# Designing an antibody Fv against competence protein C

An arginine projects from a β-strand of *Haemophilus influenzae* competence protein C, offering a binder both a positive charge and a long stem to pack against. Nearby lies a helix bearing hydrophobic side chains.

Target sequence: MNKQIQRLAARNGLSQHLRWEMGQKPILHLQLTGHFEKTKTFLTALLANSSQLSVSRLQFIKPEDSPLQTEIIFQLDKETK

Starting Fv: VH: QVQLVQSGAEVKKPGSSVKVSCKASGGSIKSFNISWVRQAPGQGLEWMGWILLIFDIRNYAQKFQGRVIITADESSNTAYMELNSLKSEDTAVYYCAKAQIGRGPHVITLNGIAFDIWGQGTMVTVSS VL: DIVLTQTPLSLPVSLGDQASISCRSSQSLLDFDGNNLLHWYLQKPGQSPKLLIYKASNRASGVPDRFSGSGSGTDFTLKISRVEAEDLGVYFCSQSVSLLRITFGAGTKLELK

Predicted complex (target, then binder):
């Protein structure tokens, strides 16, 4: 999952930061910064292939005169195995 | 006050398509998350998908993937749901519904989806 | 998908009764912030659904205080302290812990004895 997300961000020219919060329920924080249209392309691809994703938050921040900032939080309380 | 007004009832033949409209008033659809939810006669509610128009992103329930297309038009303040390859089991009332979303200056947050405003529903009947 | 099981499926009452409706989830509905992403709707006969309770315990605007929601994780309850005629209809729970896979319970019909 991490490598797939990082490749997708790189393909769309987005800066990305992945951060794990480890605990009883692992939480993955993904932060993206980049062009509005590239972020839309990223999200469209991510959501289309999302059968195993548990997305608990989407947050969009567009400061005046700054690139779009996007936060996605994955809550990994599902076992696929 | 935000209101969602849907297009009128439709009778369709199997194999055809239907496109239901959902016009918003009292707010701009651009800043909404709009879901489509259906209810077969005498049955419960079934979520079909949503659109977040400001970013033109969509998500469809797996059951409807490939048959449903959710769109919106900012100029008419209207969302649409198109369901293709209709079958008799698609006979249902189709609702559009607006999610509660978090907003601040330059911020939109989707954290849980509760539908605070619903359209009146559109009956779609599929029969030969 | 997360399955929501409502009990009972039918709840006959007299006006003025207390009523209690259960919704049980196949998975925890807690998000990372500690919110329970479980919502309750009422569908009156011939009407669209209407939001009653969001995030397990928060009453939506205009909802009377005789409605209350409680529970956490997988087990949730909607209570009506004194049933009025306008409360009759079908109650649905819904979860949105994943924004990508929203589901509903089958419904509980609140009806007169």
């Amino acid at each position: 999952m991490n490598k797939q997300i990082q490749r997708l961000a790189a393909r769309n020219g987005l800066s990305q930061h992945l951060r794990w919060e480890m605990g009883q329920k692992p939480i993955l924080h993904l932060q993206l910064t980049g062009h509005f249209e590239k972020t839309k392309t990223f999200l469209t691809a991510l959501l289309a292939n999302s059968s195993q994703l548990s997305v608990s938050r989407l947050q969009f921040i567009k400061p005046e005169d700054s690139p779009l900032q996007t936060e996605i939080i994955f809550q990994l309380d599902k076992e696929t195995k | 006050q935000v209101q969602l007004v849907q297009s009128g009832a439709e009778v369709k033949k199997p194999g055809s398509s239907v496109k239901v409209s959902c016009k918003a008033s009292g707010g701009s659809i651009k800043s909404f998350n709009i879901s489509w939810v259906r209810q077969a006669p005498g049955q419960g509610l079934e979520w079909m998908g949503w659109i977040l128009l400001i970013f033109d992103i969509r998500n469809y329930a797996q059951k409807f993937q490939g048959r449903v297309i959710i769109t919106a038009d900012e100029s008419s303040n209207t969302a649409y749901m198109e369901l293709n390859s209709l079958k008799s089991e698609d006979t249902a009332v189709y609702y559009c519904a607006k999610a509660q979303i978090g907003r601040g200056p330059h911020v939109i947050t989707l954290n849980g989806i509760a539908f605070d405003i619903w359209g009146q529903g559109t009956m779609v009947t599929v029969s030969s | 998908d997360i399955v929501l099981t409502q009990t009972p499926l039918s709840l006959p009452v007299s006006l003025g009764d207390q009523a209690s409706i259960s919704c049980r989830s196949s998975q925890s509905l807690l998000d990372f912030d500690g919110n329970n992403l479980l919502h309750w709707y009422l569908q009156k006969p011939g009407q669209s659904p209407k939001l009653l309770i969001y995030k397990a315990s928060n009453r939506a605007s205009g909802v009377p205080d005789r409605f209350s929601g409680s529970g956490s994780g997988t087990d949730f309850t909607l209570k009506i302290s004194r049933v009025e005629a306008e409360d009759l209809g079908v109650y649905f729970c819904s979860q949105s812990v994943s924004l990508l896979r929203i589901t509903f319970g089958a419904g509980t019909k609140l009806e007169l004895k």

Binder residues carry the label VH or VL and are numbered sequentially along each chain, while unlabelled residues belong to the target. The arginine is Arg57. At the start, CDR-H3 pairs with its strand, CDR-H2 reaches the helix, and CDR-L1 and CDR-L3 gather around the strand's beginning.

All structures here are computer models, and all binding effects are predicted from them rather than measured. Each step alters the parent sequence, meaning the best design so far.

## 1. VL Asp31Val + VL Phe32Met + VL Arg101Pro

VL Asp31 grazes Gln75. VL Phe32 rests on Ile27, Arg57 and Ile73, its backbone hydrogen-bonding to Gln75, and VL Arg101 bonds to the backbone of Ser51 and Leu53.

With these substitutions, the Fv is predicted to bind more loosely. VL Val31 only brushes Arg57, the other new residues find no stable partner, and the pose shifts. Losing the aromatic packing, the hydrogen bonds or both could be responsible.

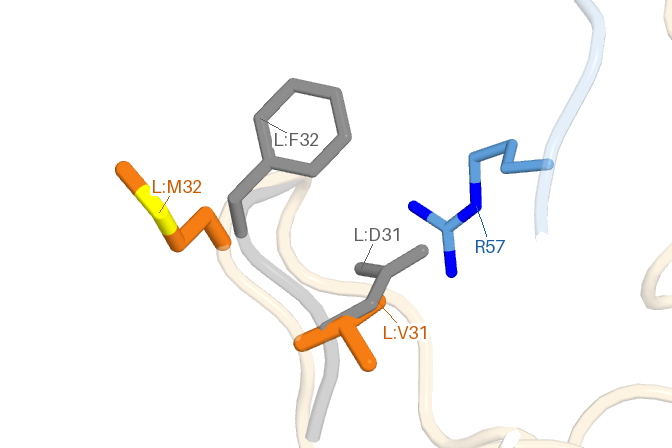
VL Phe32Met and VL Asp31Val near Arg57, with old side chains gray, new ones orange and target residues blue. These views use one predicted model apiece and draw its polar contacts as dashes; the text counts only contacts that most of the models share.

## 2. VH Ile57Leu + VH Ile108Val

VH Ile57 sits against Leu43 and Leu47 on the helix, while VH Ile108 pairs backbone to backbone with Phe60.

The predicted outcome is a loss of affinity. VH Val108 keeps the pairing, but VH Leu57 moves to Phe36 and Phe60, and VH Asn111 loses its bond to Ser56. Relocating a side-chain branch may be enough to unsettle the fit.

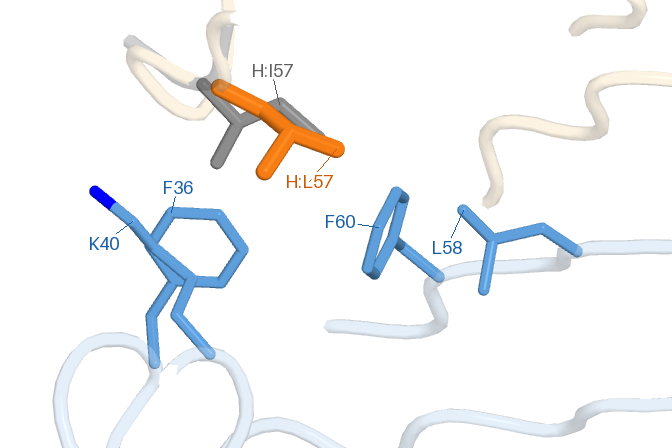
VH Ile57Leu with Phe36, Lys40, Leu58 and Phe60.

## 3. VL Leu30Asp + VL Asp31Tyr

Both original CDR-L1 residues make only glancing contact with Gln75.

The models point to a probable loss in affinity. VL Tyr31 lies against Ser56 and Arg57 and bonds to the Leu58 backbone, while VL Asp30 holds nothing steadily. The Fv adopts a different pose, so these contacts probably come at the expense of the earlier arrangement.

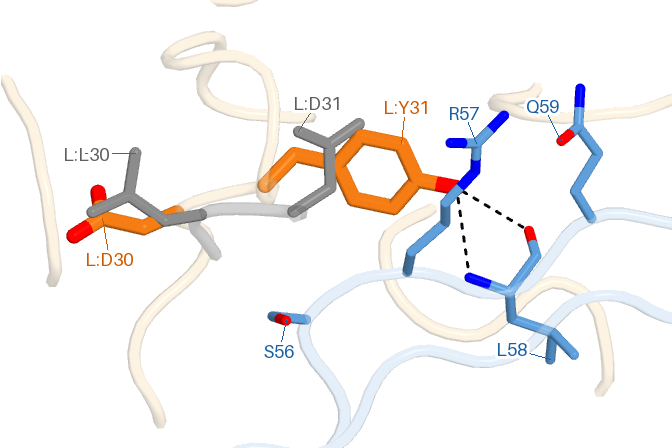
VL Asp31Tyr and VL Leu30Asp beside Ser56 through Gln59.

## 4. VH Phe55Glu + VH Ile108Pro + VH Leu110Met

VH Phe55 nestles among Phe36, Phe60 and Leu68. VH Ile108 and VH Leu110 pair with the backbones of Phe60 and Leu58, respectively.

This variant is expected to bind far less tightly than the parent sequence. No reliable pose emerges, so chemistry is the only guide. Glutamate would bring charge into a hydrophobic patch, and proline lacks the amide hydrogen used in strand pairing.

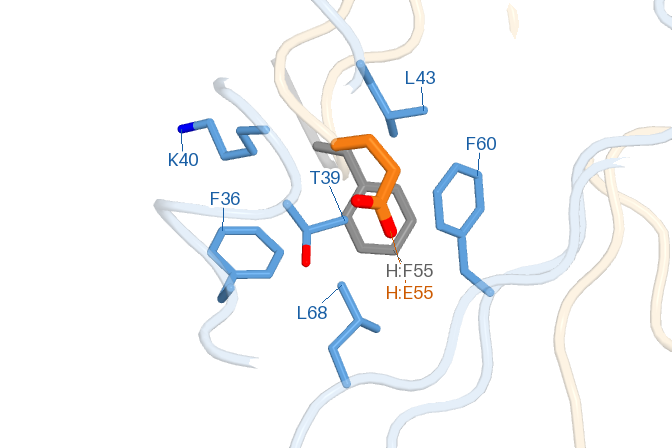
VH Phe55Glu laid onto the parent pose, near Phe36, Phe60 and Leu68.

## 5. VH Ile57Leu + VH Val107Thr + VH Ile108Val

The substitutions of step 2 return alongside a change at VH Val107, which lies against Gln59 and Ile61.

Once they are made, modelled binding is looser. VH Thr107 touches only Ile61, VH Leu57 again moves to Phe36 and Phe60, and VH Val108 stays paired. In the shifted pose, VH Phe55 leaves Phe36 and Leu68. The repeated pair may account for the loss without any help from threonine.

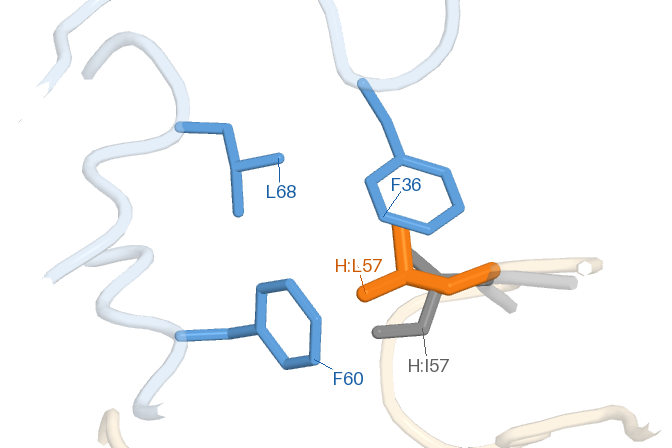
VH Ile57Leu with Phe36, Phe60 and Leu68.

## 6. VH Asp56Val + VH Thr109His + VL Leu99Gln

VH Asp56 skims Lys40. VH Thr109 contacts Arg57 and hydrogen-bonds to Gln59. VL Leu99 pairs with the Val55 backbone and covers Val55 through Leu58.

The prediction is a large loss of affinity, with no dependable pose to inspect. Histidine may be too bulky for the threonine's place, and glutamine may substitute poorly for leucine's nonpolar surface.

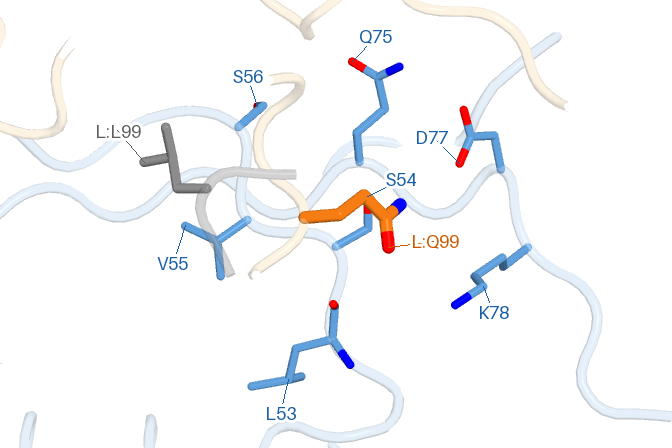
VL Leu99Gln laid onto the parent pose, near Leu53 through Ser56.

## 7. VL Leu30Met + VL Phe32Leu

VL Leu30 just reaches Gln75, while the VL Phe32 ring spans Ile27, Arg57 and Ile73.

The computed result suggests weaker binding. VL Met30 gains a backbone bond to Gln75, and VL Leu32 keeps Ile27 and Ile73 but loses Arg57. CDR-H3 also gives up some contact. Leucine may lack the reach to span this patch.

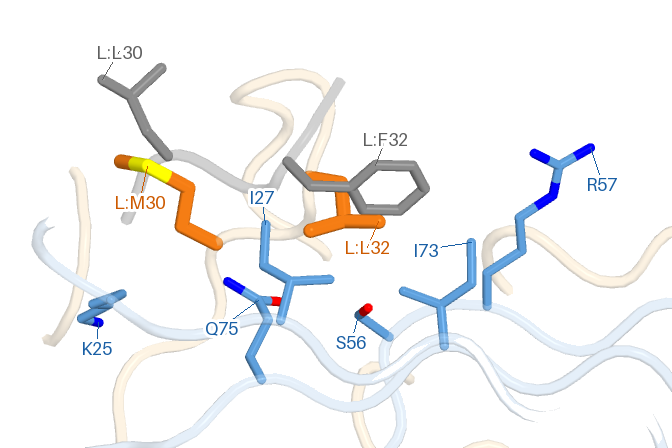
VL Phe32Leu and VL Leu30Met with Ile27, Arg57, Ile73 and Gln75.

## 8. VL Leu30Tyr + VL Arg101Leu

VL Leu30 sits at the fringe by Gln75, and VL Arg101 hydrogen-bonds to the loop backbone at Ser51 and Leu53.

The variant is expected to bind less tightly than the parent sequence. Neither new residue makes lasting contact, the pose shifts, and VL Leu99 loses its pairing with Val55. Leucine's side chain cannot donate hydrogen bonds, though the bulky tyrosine could also be the cause.

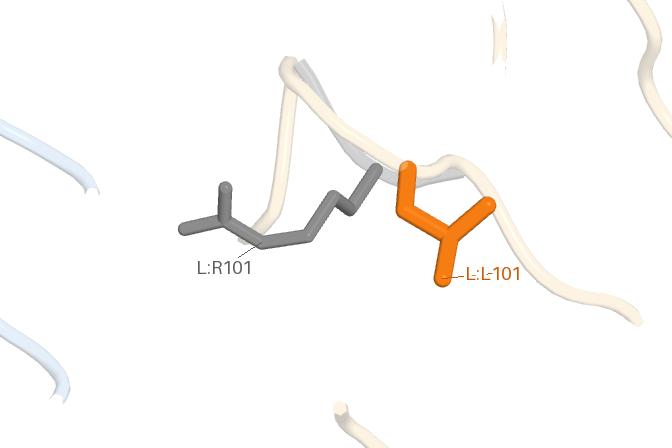
VL Arg101Leu, with no target residue close enough to draw.

## 9. VH Phe55Ile + VL Leu99Ile

VH Phe55 contacts Phe36, Phe60 and Leu68, and VL Leu99 lies along Val55 through Leu58.

With both isoleucines, the Fv is predicted to bind more tightly, and it becomes the parent sequence. VH Ile55 retains Phe36 and Phe60, while VL Ile99 retains Val55, Leu58 and its backbone pairing. Some contacts disappear, but VH Asp56 now forms a salt bridge with Lys40. A smaller neighbour may let that aspartate approach, although neither substitution is tested alone.

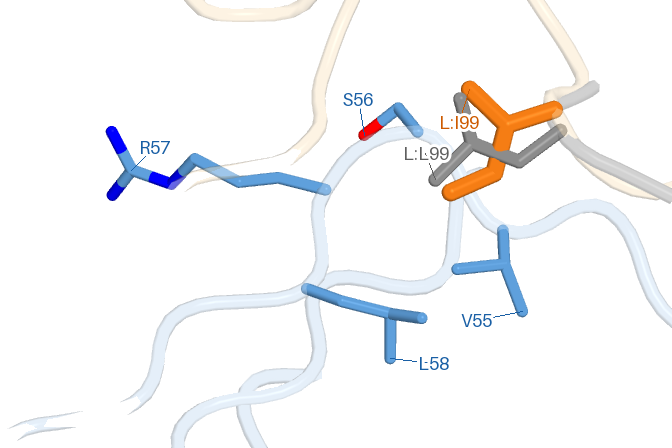
VL Leu99Ile beside Val55 through Leu58.

## 10. VH Asn111Asp + VH Ala114Arg

In the new parent sequence, VH Asn111 leans on Arg57, and VH Ala114 has no regular target partner.

The predicted outcome is a gain of affinity, and both substitutions are carried forward. VH Asp111 keeps the packing and adds a salt bridge to Arg57, while VH Arg114 stays unengaged. Adding complementary charge with little change in shape is the likeliest explanation, but an indirect effect of VH Arg114 remains possible.

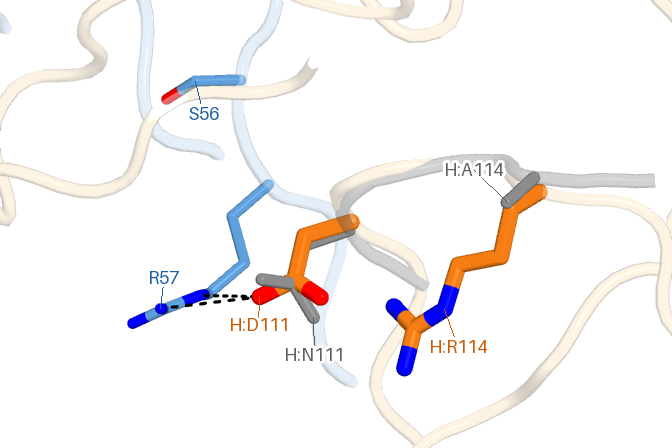
VH Asn111Asp and VH Ala114Arg with Ser56 and Arg57.

## 11. VH His106Tyr + VL Leu100Trp

VH His106 lies against Lys62 and Pro63, bonding to the Lys62 backbone through both its main chain and its ring. VL Leu100 fits among Leu47, Ser50, Leu53 and Val55.

The models indicate a probable loss in affinity. VH Tyr106 lacks the ring's hydrogen bond. VL Trp100 trades Ser50 and Leu53 for Leu58, and VL Ser98 and VL Arg101 lose their bonds to the target backbone. The large indole may push these neighbours away.

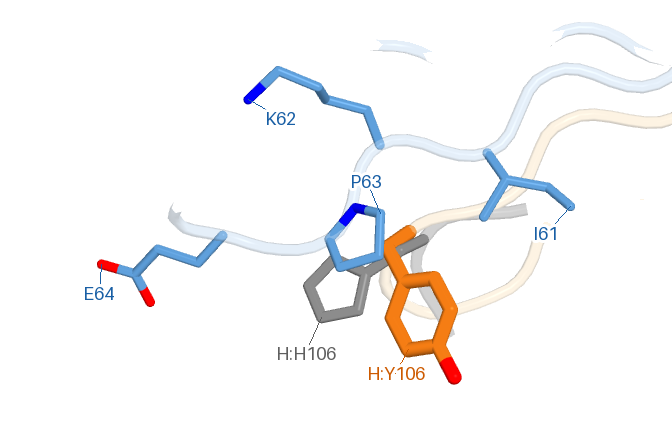
VH His106Tyr beside Ile61 through Glu64.

## 12. VH Ile55Pro + VL Ser28Thr

VH Ile55 presses on Phe36 and Phe60, and VL Ser28 brushes Lys25.

This Fv is expected to bind more weakly than the parent sequence. VH Pro55 keeps both aromatic partners and VL Thr28 settles against Lys25, but VH Asp56 loses its salt bridge to Lys40. Proline's constrained backbone may misplace the adjacent aspartate.

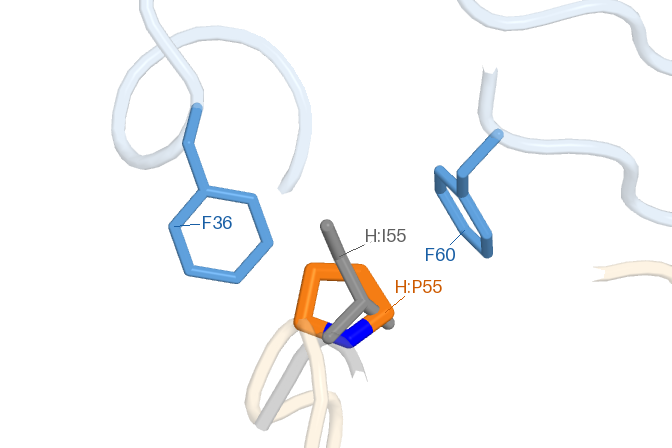
VH Ile55Pro with Phe36 and Phe60.

## 13. VL Phe32Gln + VL Arg101Asn

VL Phe32 now covers Ile27, Ser56, Arg57 and Ile73, while VL Arg101 bonds to Ser51 and Leu53.

After these substitutions, the Fv is predicted to bind about as before, so the parent sequence stays. VL Gln32 retains Ile27 and Ile73 and hydrogen-bonds to Ser56 and Gln75. VL Asn101 makes no persistent contact. Glutamine's polar bonds, with extra packing by VL Ile99, may offset what is lost.

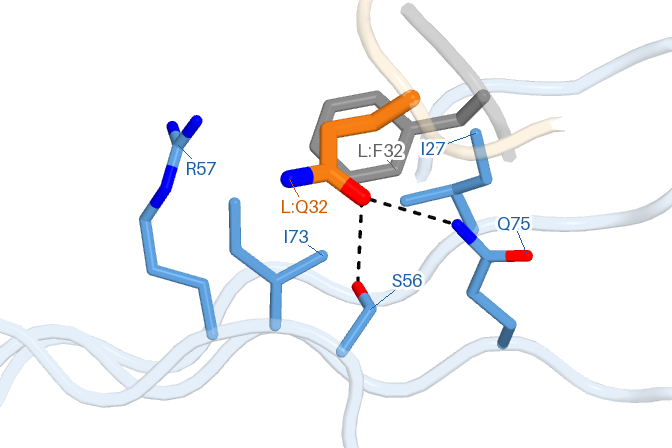
VL Phe32Gln with Ile27, Ser56, Arg57, Ile73 and Gln75.

## 14. VL Asp33Gly + VL Leu100Asn

VL Asp33 forms a salt bridge with Arg57, and VL Leu100 sits between Leu47 and the loop leading to Val55.

The prediction is essentially unchanged affinity, and the pair is not kept. VL Gly33 loses the bridge, while VL Asn100 touches Val55 and bonds to the backbone there and at Leu53. These bonds may compensate, and VH Asp111 still supplies a countercharge for Arg57.

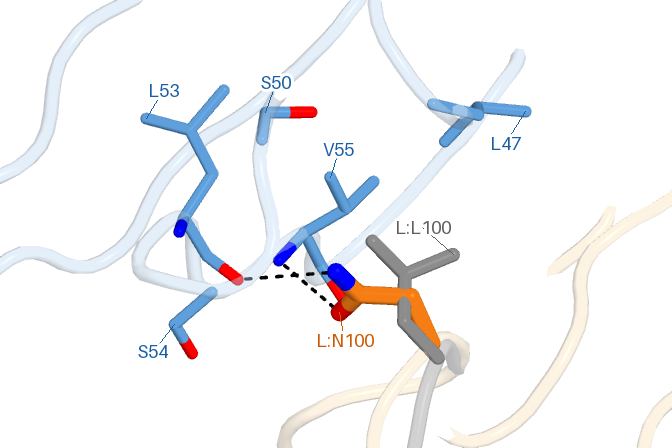
VL Leu100Asn with Leu47, Ser50, Leu53 and Val55.

## 15. VH Ile108Gln + VH Gly112Ala + VL Asp31Asn

VH Ile108 pairs with the Phe60 backbone. VH Gly112 lightly touches Ser56, as VL Asp31 does Gln75.

The models suggest a gain in affinity, making this the parent sequence. VH Gln108 and VH Ala112 keep their predecessors' contacts, while VL Asn31 hydrogen-bonds to Ser56. Elsewhere, VH Ile54 reaches Phe60 and VH Ile55 reaches Leu43. The new bond and fuller CDR-H2 packing plausibly help, but no single substitution can take the credit.

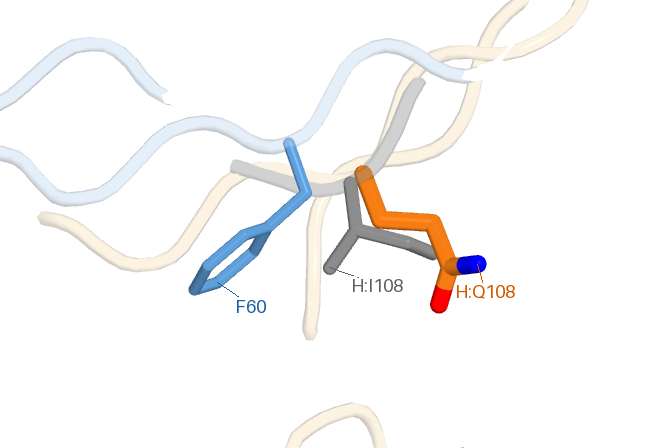
VH Ile108Gln beside Phe60.

## 16. VH Ile55Phe + VH Asp111Asn + VL Asn31Asp

These substitutions restore starting residues. VH Ile55 currently contacts Phe36, Thr39, Lys40, Leu43 and Phe60, VH Asp111 bridges to Arg57, and VL Asn31 bonds to Ser56.

The variant is expected to bind far more weakly than the parent sequence. VH Phe55 lies on Phe60 and Lys62, away from the helix. VH Asn111 merely grazes Leu58, and VL Asp31 hardly reaches Ser56. The combined loss of helix packing, salt bridge and hydrogen bond probably explains the drop.

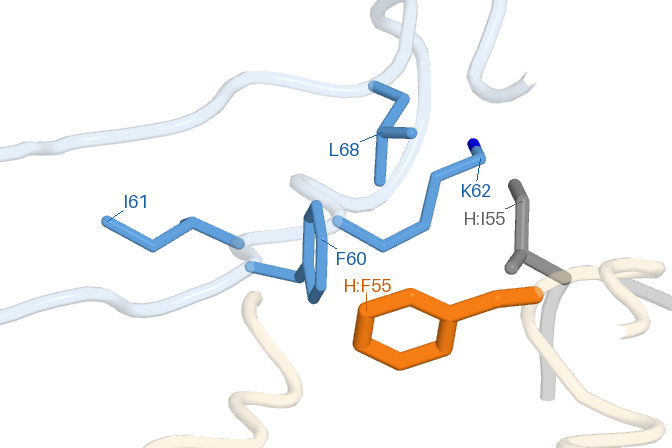
VH Ile55Phe with Phe60, Ile61, Lys62 and Leu68.

## 17. VH Leu110Tyr + VL Phe32Asp

VH Leu110 pairs with the Leu58 backbone, and VL Phe32 lies across Ile27, Ser56, Arg57 and Ile73.

With this pair, modelled binding is much looser. VH Tyr110 stays paired and adds packing against Leu58 and Phe60, while VH Ile55 loses Leu43. VL Asp32 gains a salt bridge to Arg57 but abandons the ring's packing. The bridge may not repay uncovering Ile27 and Ile73, and tyrosine may crowd CDR-H2.

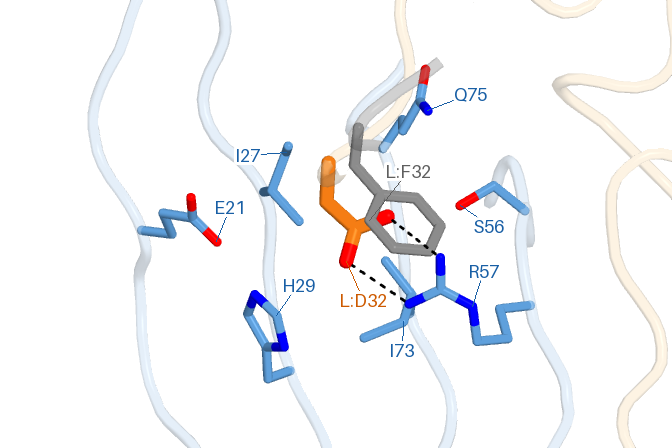
VL Phe32Asp with Ile27, Ser56, Arg57 and Ile73.

## The final design and what the target wants

The best design comes from step 15 and is predicted to bind far better than the start. It carries VH Phe55Ile + Ile108Gln + Asn111Asp + Gly112Ala + Ala114Arg and VL Asp31Asn + Leu99Ile.

Final Fv: VH: QVQLVQSGAEVKKPGSSVKVSCKASGGSIKSFNISWVRQAPGQGLEWMGWILLIIDIRNYAQKFQGRVIITADESSNTAYMELNSLKSEDTAVYYCAKAQIGRGPHVQTLDAIRFDIWGQGTMVTVSS VL: DIVLTQTPLSLPVSLGDQASISCRSSQSLLNFDGNNLLHWYLQKPGQSPKLLIYKASNRASGVPDRFSGSGSGTDFTLKISRVEAEDLGVYFCSQSVSILRITFGAGTKLELK

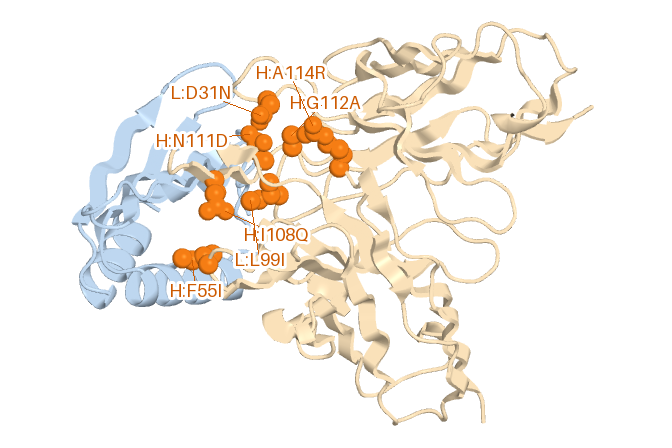
The final complex, with the target pale blue, the binder pale orange and side chains that differ from the start as orange spheres.

The predictions favor an interface built on backbone pairing: VH positions 106, 108 and 110 with Lys62, Phe60 and Leu58, and VL Ile99 with Val55. At the helix, they favor compact hydrophobic isoleucines at VH 55 and 57, flanking an aspartate that meets Lys40.

Around Arg57, they favor an acid at VH 111, a neutral hydrogen-bonding side chain at VL 31, and a residue at VL 32 that covers Ile27 and Ile73 while reaching Ser56, as phenylalanine and glutamine do. At the neighbouring target loop, VL Leu100 supplies packing and VL Arg101 supplies hydrogen bonds, though asparagine is tolerated at either position in the combinations tried.

The predictions disfavor variants with proline at VH 55 or 108, acids on the hydrophobic patches, leucine at VH 57, or larger aromatics at VH 106, VH 110 or VL 100. Because every step combines substitutions, these preferences for individual positions remain inferences.